# Designing a minibinder for a Pseudoalteromonas ABM domain-containing protein

The target is an ABM domain-containing protein from Pseudoalteromonas.

Target sequence: MSTNYVEIATFKLANGVTEADFLEQNEHFMAYIKAQPGLLYRSVSKHADSGVYTDLVYWNTLDDAKRVQAAFEHEPVCQQFAALIDKDSLSLALTEVVAQTPCSE

Starting binder: NVLEELMQNPNVRGTAQILSRKLRNGDFDGAEAYLDNVEDASREQDTEMAREVLPGLALMREALARARAAQ

A model of the two together, with the target as the first chain:
């Protein structure tokens, strides 16, 4: 079994972007990311008081995660999603999963 | 309708859908700020991506201008 990785992004929405805008583009991004080899799980959550979002993406392998990170440089759906994020607020980490509860189908 | 055609183009589909909703809601300042953010992101990308996106953004700015003038 490969070592799993989790990508953790925290961010605020860019100026002029509402949550409705973000969720609408997120539907397109969801269709893209669900088709990517190695996707295990994704969720986006929001801290109500600060307006900070947390996007968690679990990947089967490090290479799977890196391939999609690189896609943000050239895939239109990734770029349209990234344009909704305040780049100055973005914190991004890619970390090794060392323990997790099983996610059964 | 130009926005409907742009919604068929994967390179700008989501952007055009969001713009269309903002124009329908009369949120012209929000629409302008949104397009400014998307244009900035597109210009930070490689030349091929910009070639595929920037013409669509120009058309969307024209649609915004027409919607402002019509209110």

Nothing here is measured; every structure and outcome is a computed prediction.

## 1. Q17N

The binder's Q17, in helix 2, hydrogen-bonds to the target's H28. If the Q17N variant were built, would it be expected to outbind the starting design, the initial baseline?

Probably not; it is predicted to fall short. It has no reliable modelled position on the target. Asparagine keeps the amide but is one carbon shorter, so it may not reach H28.

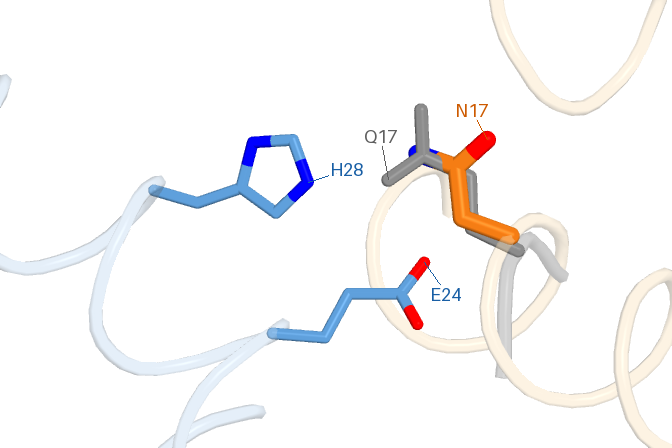
Q17N, with the old side chain gray, the new one orange, and target residues E24 and H28 blue. Only one of the repeated predictions is pictured each time, with dashes for its possible hydrogen bonds; a bond that most other predictions lack is treated as absent in the text.

## 2. I18M/R21N

The binder's I18 rests against target D21 and E24, while its R21 forms salt bridges with those acids and touches target A20. Is predicted binding weaker or stronger with I18M/R21N?

Much weaker, with no dependable placement. Losing the positive charge beside an acidic patch is a likely cause, though the flexible methionine may contribute.

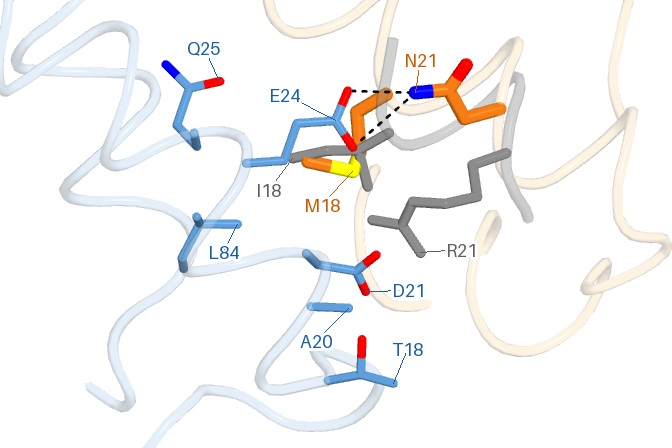
I18M/R21N beside target residues A20, D21 and E24.

## 3. I18R/A33I

Binder I18 lies against target D21 and E24, and binder A33, in helix 3, grazes target N15 and G16. Is I18R/A33I worth pursuing for binding?

No, it is predicted to bind far worse. No trustworthy complex emerges to show why. Arginine complements the nearby acids but may fit poorly in isoleucine's space, and A33I could also be responsible.

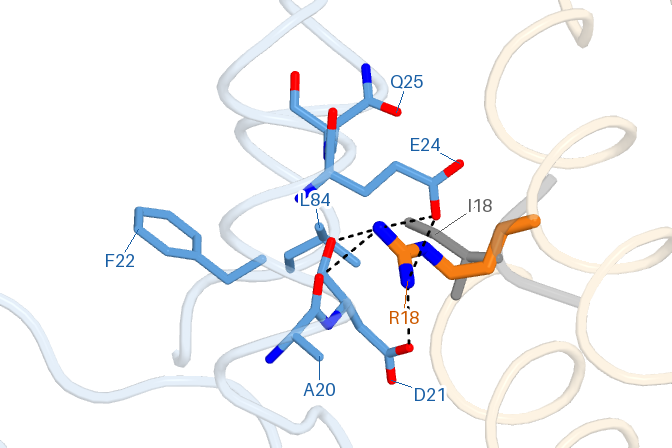
I18R among target residues D21, F22, E24 and L84.

## 4. R21K

The binder's R21 pairs its charge with the target's D21 and E24. Does predicted binding go up, go down or stay flat after R21K?

Down, and the binder's position becomes uncertain. Lysine is also positive, so charge alone seems insufficient. Arginine's longer reach and broad guanidinium group probably span the acids better.

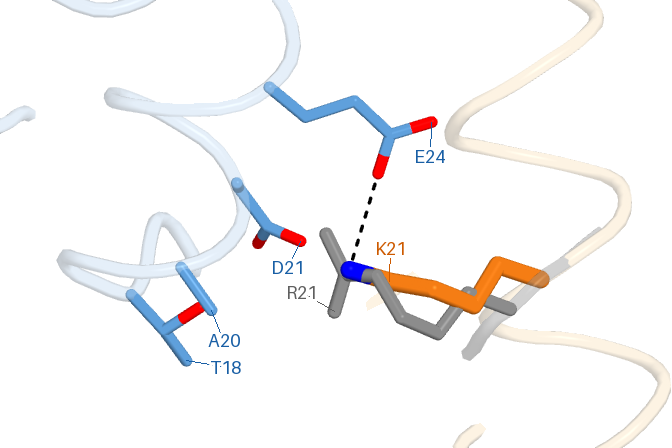
R21K near target residues A20, D21 and E24.

## 5. N11R/R21Y

The binder's loop residue N11 hydrogen-bonds through its backbone to target Q80, and its R21 bridges to target D21 and E24. Does the modelled N11R/R21Y variant hold the target more tightly?

Seemingly not; its predicted grip loosens sharply, leaving no convincing arrangement. Tyrosine cannot form salt bridges, which fits the other losses at position 21, although N11R is not tested alone.

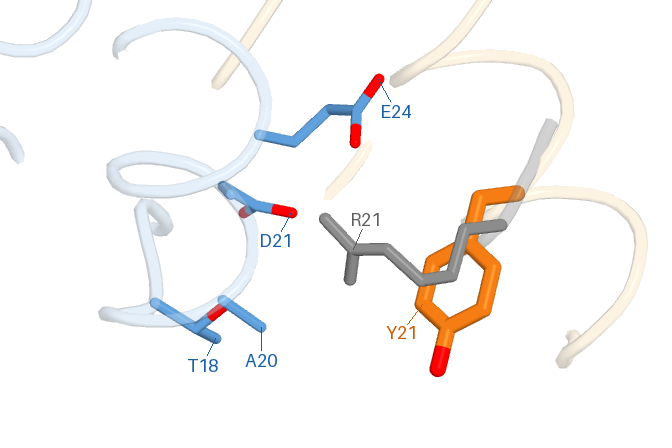
R21Y with target residues A20, D21 and E24.

## 6. Q17M

Binder Q17 offers a hydrogen bond to target H28. Assuming Q17M were made, would it beat the baseline at binding?

Probably not; it is predicted to fall far short, and the starting design remains the baseline. The complex is too uncertain to read. Methionine is about as long as glutamine but lacks its amide, suggesting that a polar tip matters as well as reach.

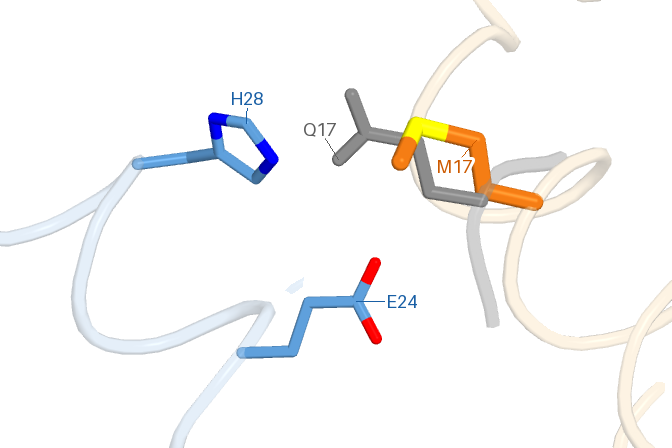
Q17M beside target residues E24 and H28.

## 7. T15Y/A41F

Binder T15 makes a backbone hydrogen bond to target Q80, and binder A41, in helix 3, touches target A83. Weaker or stronger in prediction: the binder with T15Y/A41F?

Much stronger, and it becomes the baseline. Y15 lies against target Q80 and A83, while F41 covers target Q79, A82 and A83. Binder R13 lets go of target H28 and Q80, and binder Y34 eases off target L84. The rings probably more than compensate by burying more of this target helix, though their separate shares are unknown.

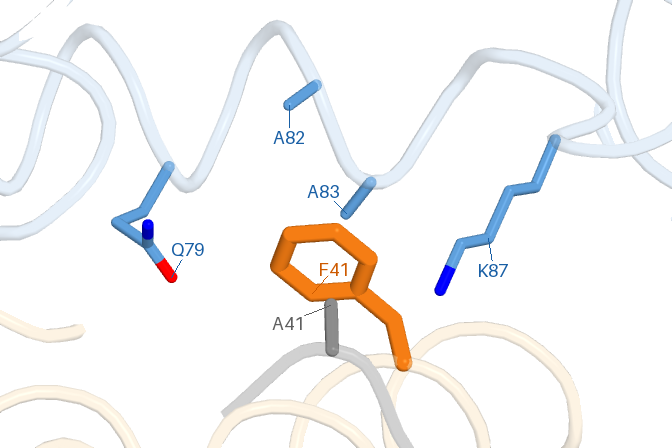
A41F with target residues Q79, A82 and A83.

## 8. N37R

In this baseline, binder N37 in helix 3 hydrogen-bonds to the backbone of target A83. Is N37R worth pursuing for binding?

Yes, it is predicted to bind better and is carried forward. R37 keeps that bond, reaches the backbone of target I85 and leans on target A14. A long side chain rich in hydrogen-bond donors probably suits the backbone carbonyls exposed where the target's helix ends.

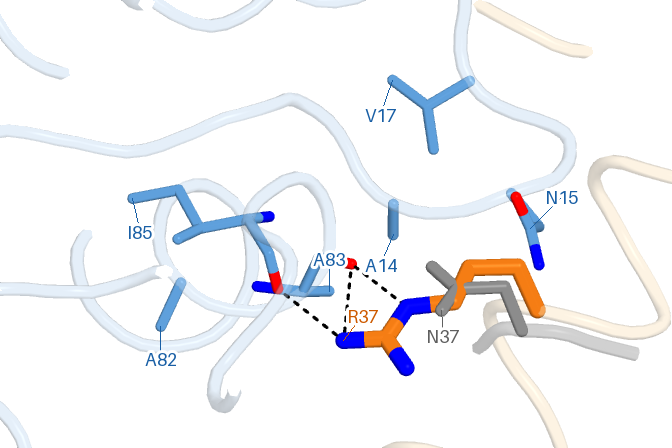
N37R among target residues A14, A83 and I85.

## 9. Y34H/Q45E

Binder Y34 brushes target G16, D21 and L84, and the binder's loop residue Q45 just reaches target Q79. Up, down or flat: predicted binding after Y34H/Q45E?

Down, so the baseline stands. H34 makes no lasting contact, while E45 forms a salt bridge with target K87. Binder R13 and I18 gain contacts, but R37 trades target A14, A83 and I85 for the backbone of target N15. That shift, or the smaller, more polar ring at 34, may outweigh the gains.

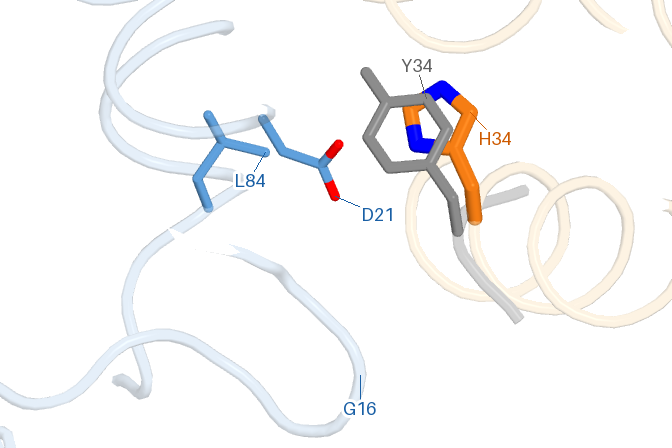
Y34H near target residues G16, D21 and L84.

## 10. R21E/A33D

Binder R21 touches target A20 and pairs with target D21 and E24, while binder A33 skims target G16. Is R21E/A33D predicted to hold on more tightly?

Seemingly not; its modelled grip loosens greatly. The binder sits differently, and neither new residue keeps steady contact. Repulsion between binder E21 and the target's acids is a plausible cause, with D33 adding further negative charge.

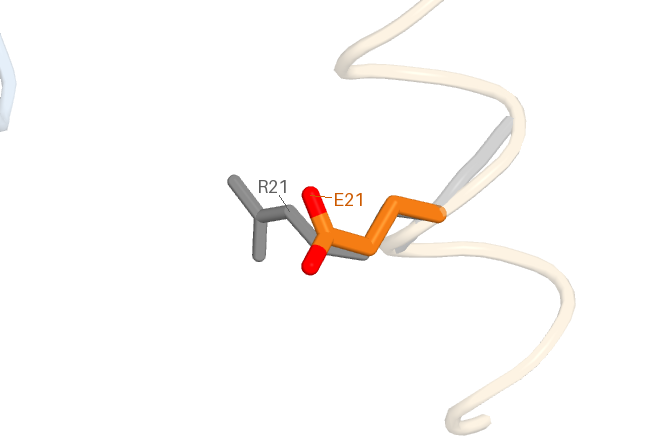
R21E, with the old binder laid onto the new pose and no target residue close enough to draw.

## 11. Y15H/R37K

Binder Y15 rests on target Q80 and A83. Binder R37 meets target A14 and the backbone of target A83 and I85. If built, would Y15H/R37K outbind the baseline?

Probably not; it is expected to fall far short. H15 retains only Q80, and K37 only A14, although binder Y34 moves against target D21 and L84. Less ring surface and the missing backbone bonds could each explain the drop.

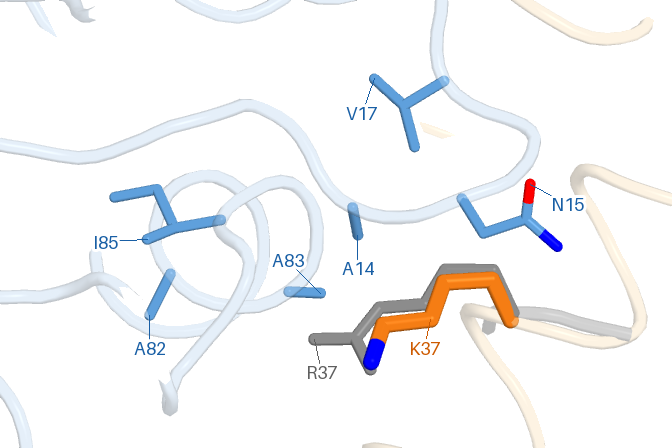
R37K with target residues A14, A83 and I85.

## 12. Y34F/S42N

Binder Y34 has only glancing contact with target G16, D21 and L84, and binder S42 has no steady partner on the target. Is modelled binding weaker or stronger with Y34F/S42N?

Stronger, and both replacements join the baseline. F34 settles against target D21 and L84, and binder R13 regains target H28, while N42 has no lasting contact. Removing the hydroxyl probably lets the ring fit more snugly by the leucine, though an indirect effect of S42N remains possible.

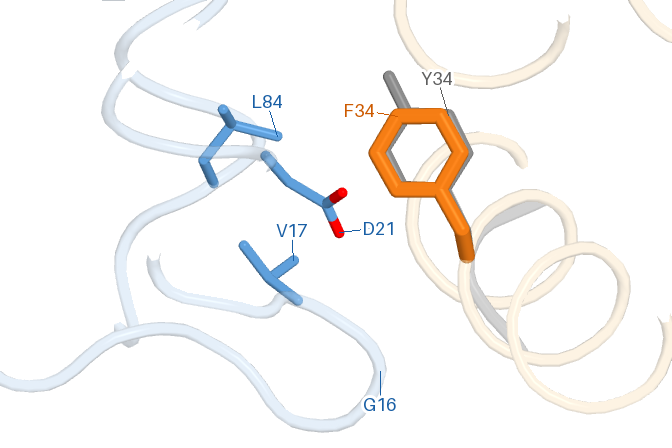
Y34F beside target residues V17, D21 and L84.

## 13. F41G

The binder's F41 covers the target's Q79, A82 and A83. Is F41G worth pursuing for binding?

No, its predicted binding is far worse, and it cannot be placed reliably. This lone replacement shows that position 41 matters. Glycine presumably leaves the patch uncovered and may also destabilize helix 3.

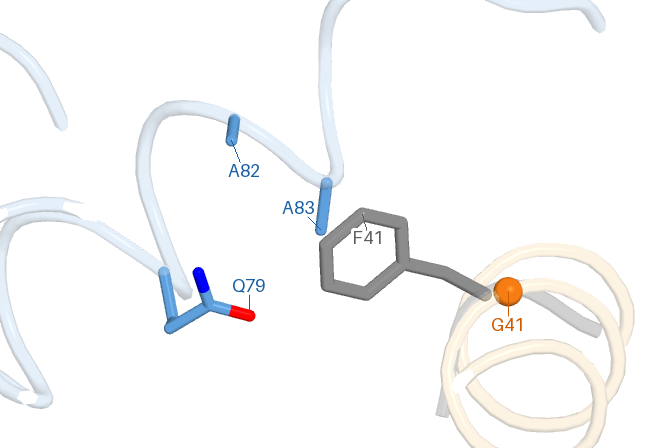
F41G, laid onto the earlier design's pose, with target residues Q79, A82 and A83.

## 14. G14S

Binder G14, in helix 2, hydrogen-bonds through its backbone to target Q80. Is computed binding up, down or flat after G14S?

Flat, so glycine stays. S14 keeps the backbone bond, adds hydrogen bonds to target Q25 and Q80, and nestles against Q25. These new bonds may merely repay the cost of taking polar groups out of water.

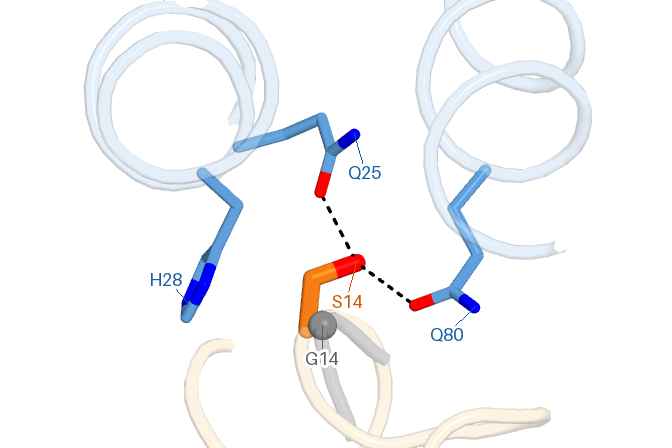
G14S among target residues Q25, H28 and Q80.

## 15. Y15I/I18Y

Binder Y15 contacts target Q80 and A83, and binder I18 contacts target D21 and E24. Does the modelled Y15I/I18Y variant grip more tightly?

Seemingly not; its predicted hold is far looser, with no dependable arrangement. Isoleucine may cover too little at 15, or tyrosine may crowd position 18. The two effects cannot be separated.

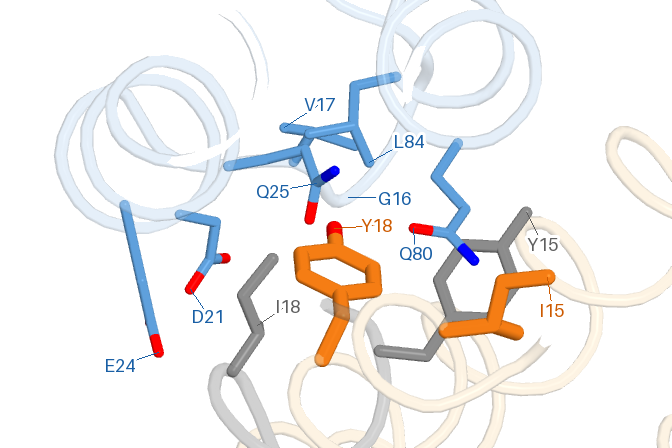
Y15I/I18Y with target residues D21, E24, Q80 and L84.

## 16. N11V/Y15W

The backbone of binder N11 bonds to target Q80, and binder Y15 lies across target Q80 and A83. Would N11V/Y15W, if made, bind better than the baseline?

Probably not; they are predicted to be about even, and the baseline stays. V11 preserves the backbone bond, which needs no particular side chain. W15 keeps tyrosine's contacts and bonds to the Q80 backbone, while binder R21 slips off target A20. Either large aromatic seems to serve.

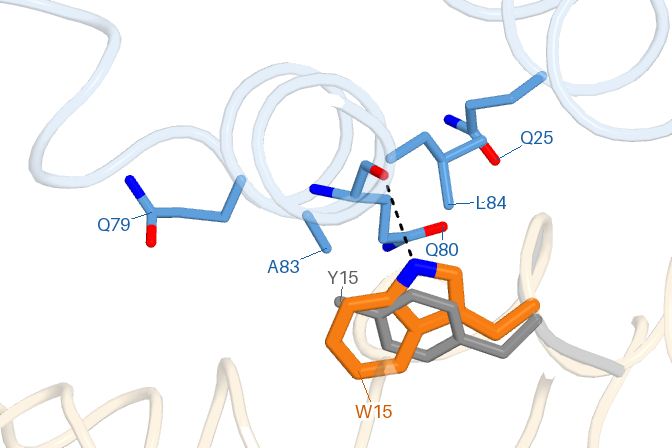
Y15W near target residues Q80, A83 and L84.

## 17. Q17E

Binder Q17 hydrogen-bonds to target H28. Is the binder expected to be weaker or stronger with Q17E?

Neither, so glutamine stays. E17 has similar reach and keeps the bond, but sits near the like-charged target E24. Preserving the H28 bond appears to matter more than staying neutral.

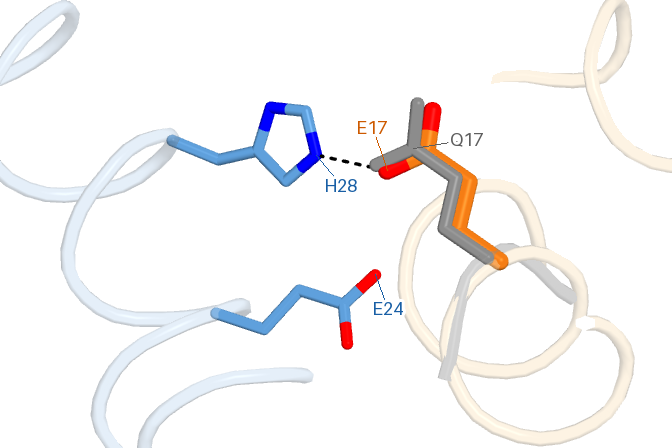
Q17E beside target residues E24 and H28.

## 18. Q17W/M49V

Binder Q17 bonds to target H28, and binder M49, in helix 4, lies against target H74, E75, P76 and Q79. Is Q17W/M49V worth pursuing for binding?

No, it is predicted to bind far worse, and its placement is unreliable. Bulky tryptophan probably cannot reproduce glutamine's bond, and valine may be too short for methionine's patch. Either could account for the loss.

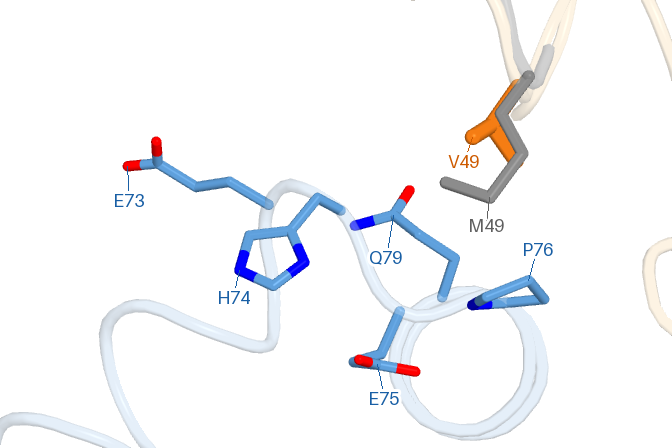
M49V, laid onto the earlier design's pose, with target residues H74, E75, P76 and Q79.

## What does this target want from a binder?

The best design is variant 12, which carries T15Y/Y34F/N37R/A41F/S42N. It has a confidently modelled interface and is predicted to bind far better than the start.

Its sequence: NVLEELMQNPNVRGYAQILSRKLRNGDFDGAEAFLDRVEDFNREQDTEMAREVLPGLALMREALARARAAQ

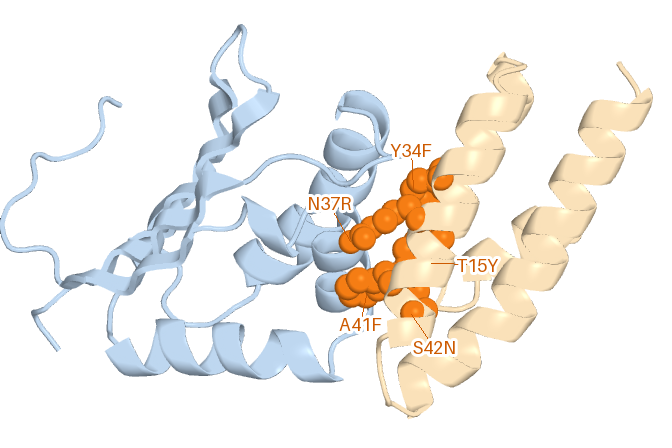
The whole final complex, with the target pale blue, the binder pale orange and side chains that differ from the start as orange spheres.

The predictions favor aromatic side chains along the target's Q79 to L84 helix: tyrosine or tryptophan at binder position 15, and phenylalanine at 41 and probably 34. They favor arginine at 37, reaching the target backbone at A83 and I85, and at 21, pairing with target D21 and E24. Position 17 suits glutamine or glutamate, each long and polar enough to bond to target H28.

The best design also keeps its I18 and M49, whose replacements fare badly but appear only in pairs, and backbone bonds from its P10, N11 and G14 to target Q80.

The predictions argue against glycine at 41, a shorter or nonpolar residue at 17, and replacing R21, even with lysine. An extra hydrogen bond or salt bridge does not by itself ensure better predicted binding.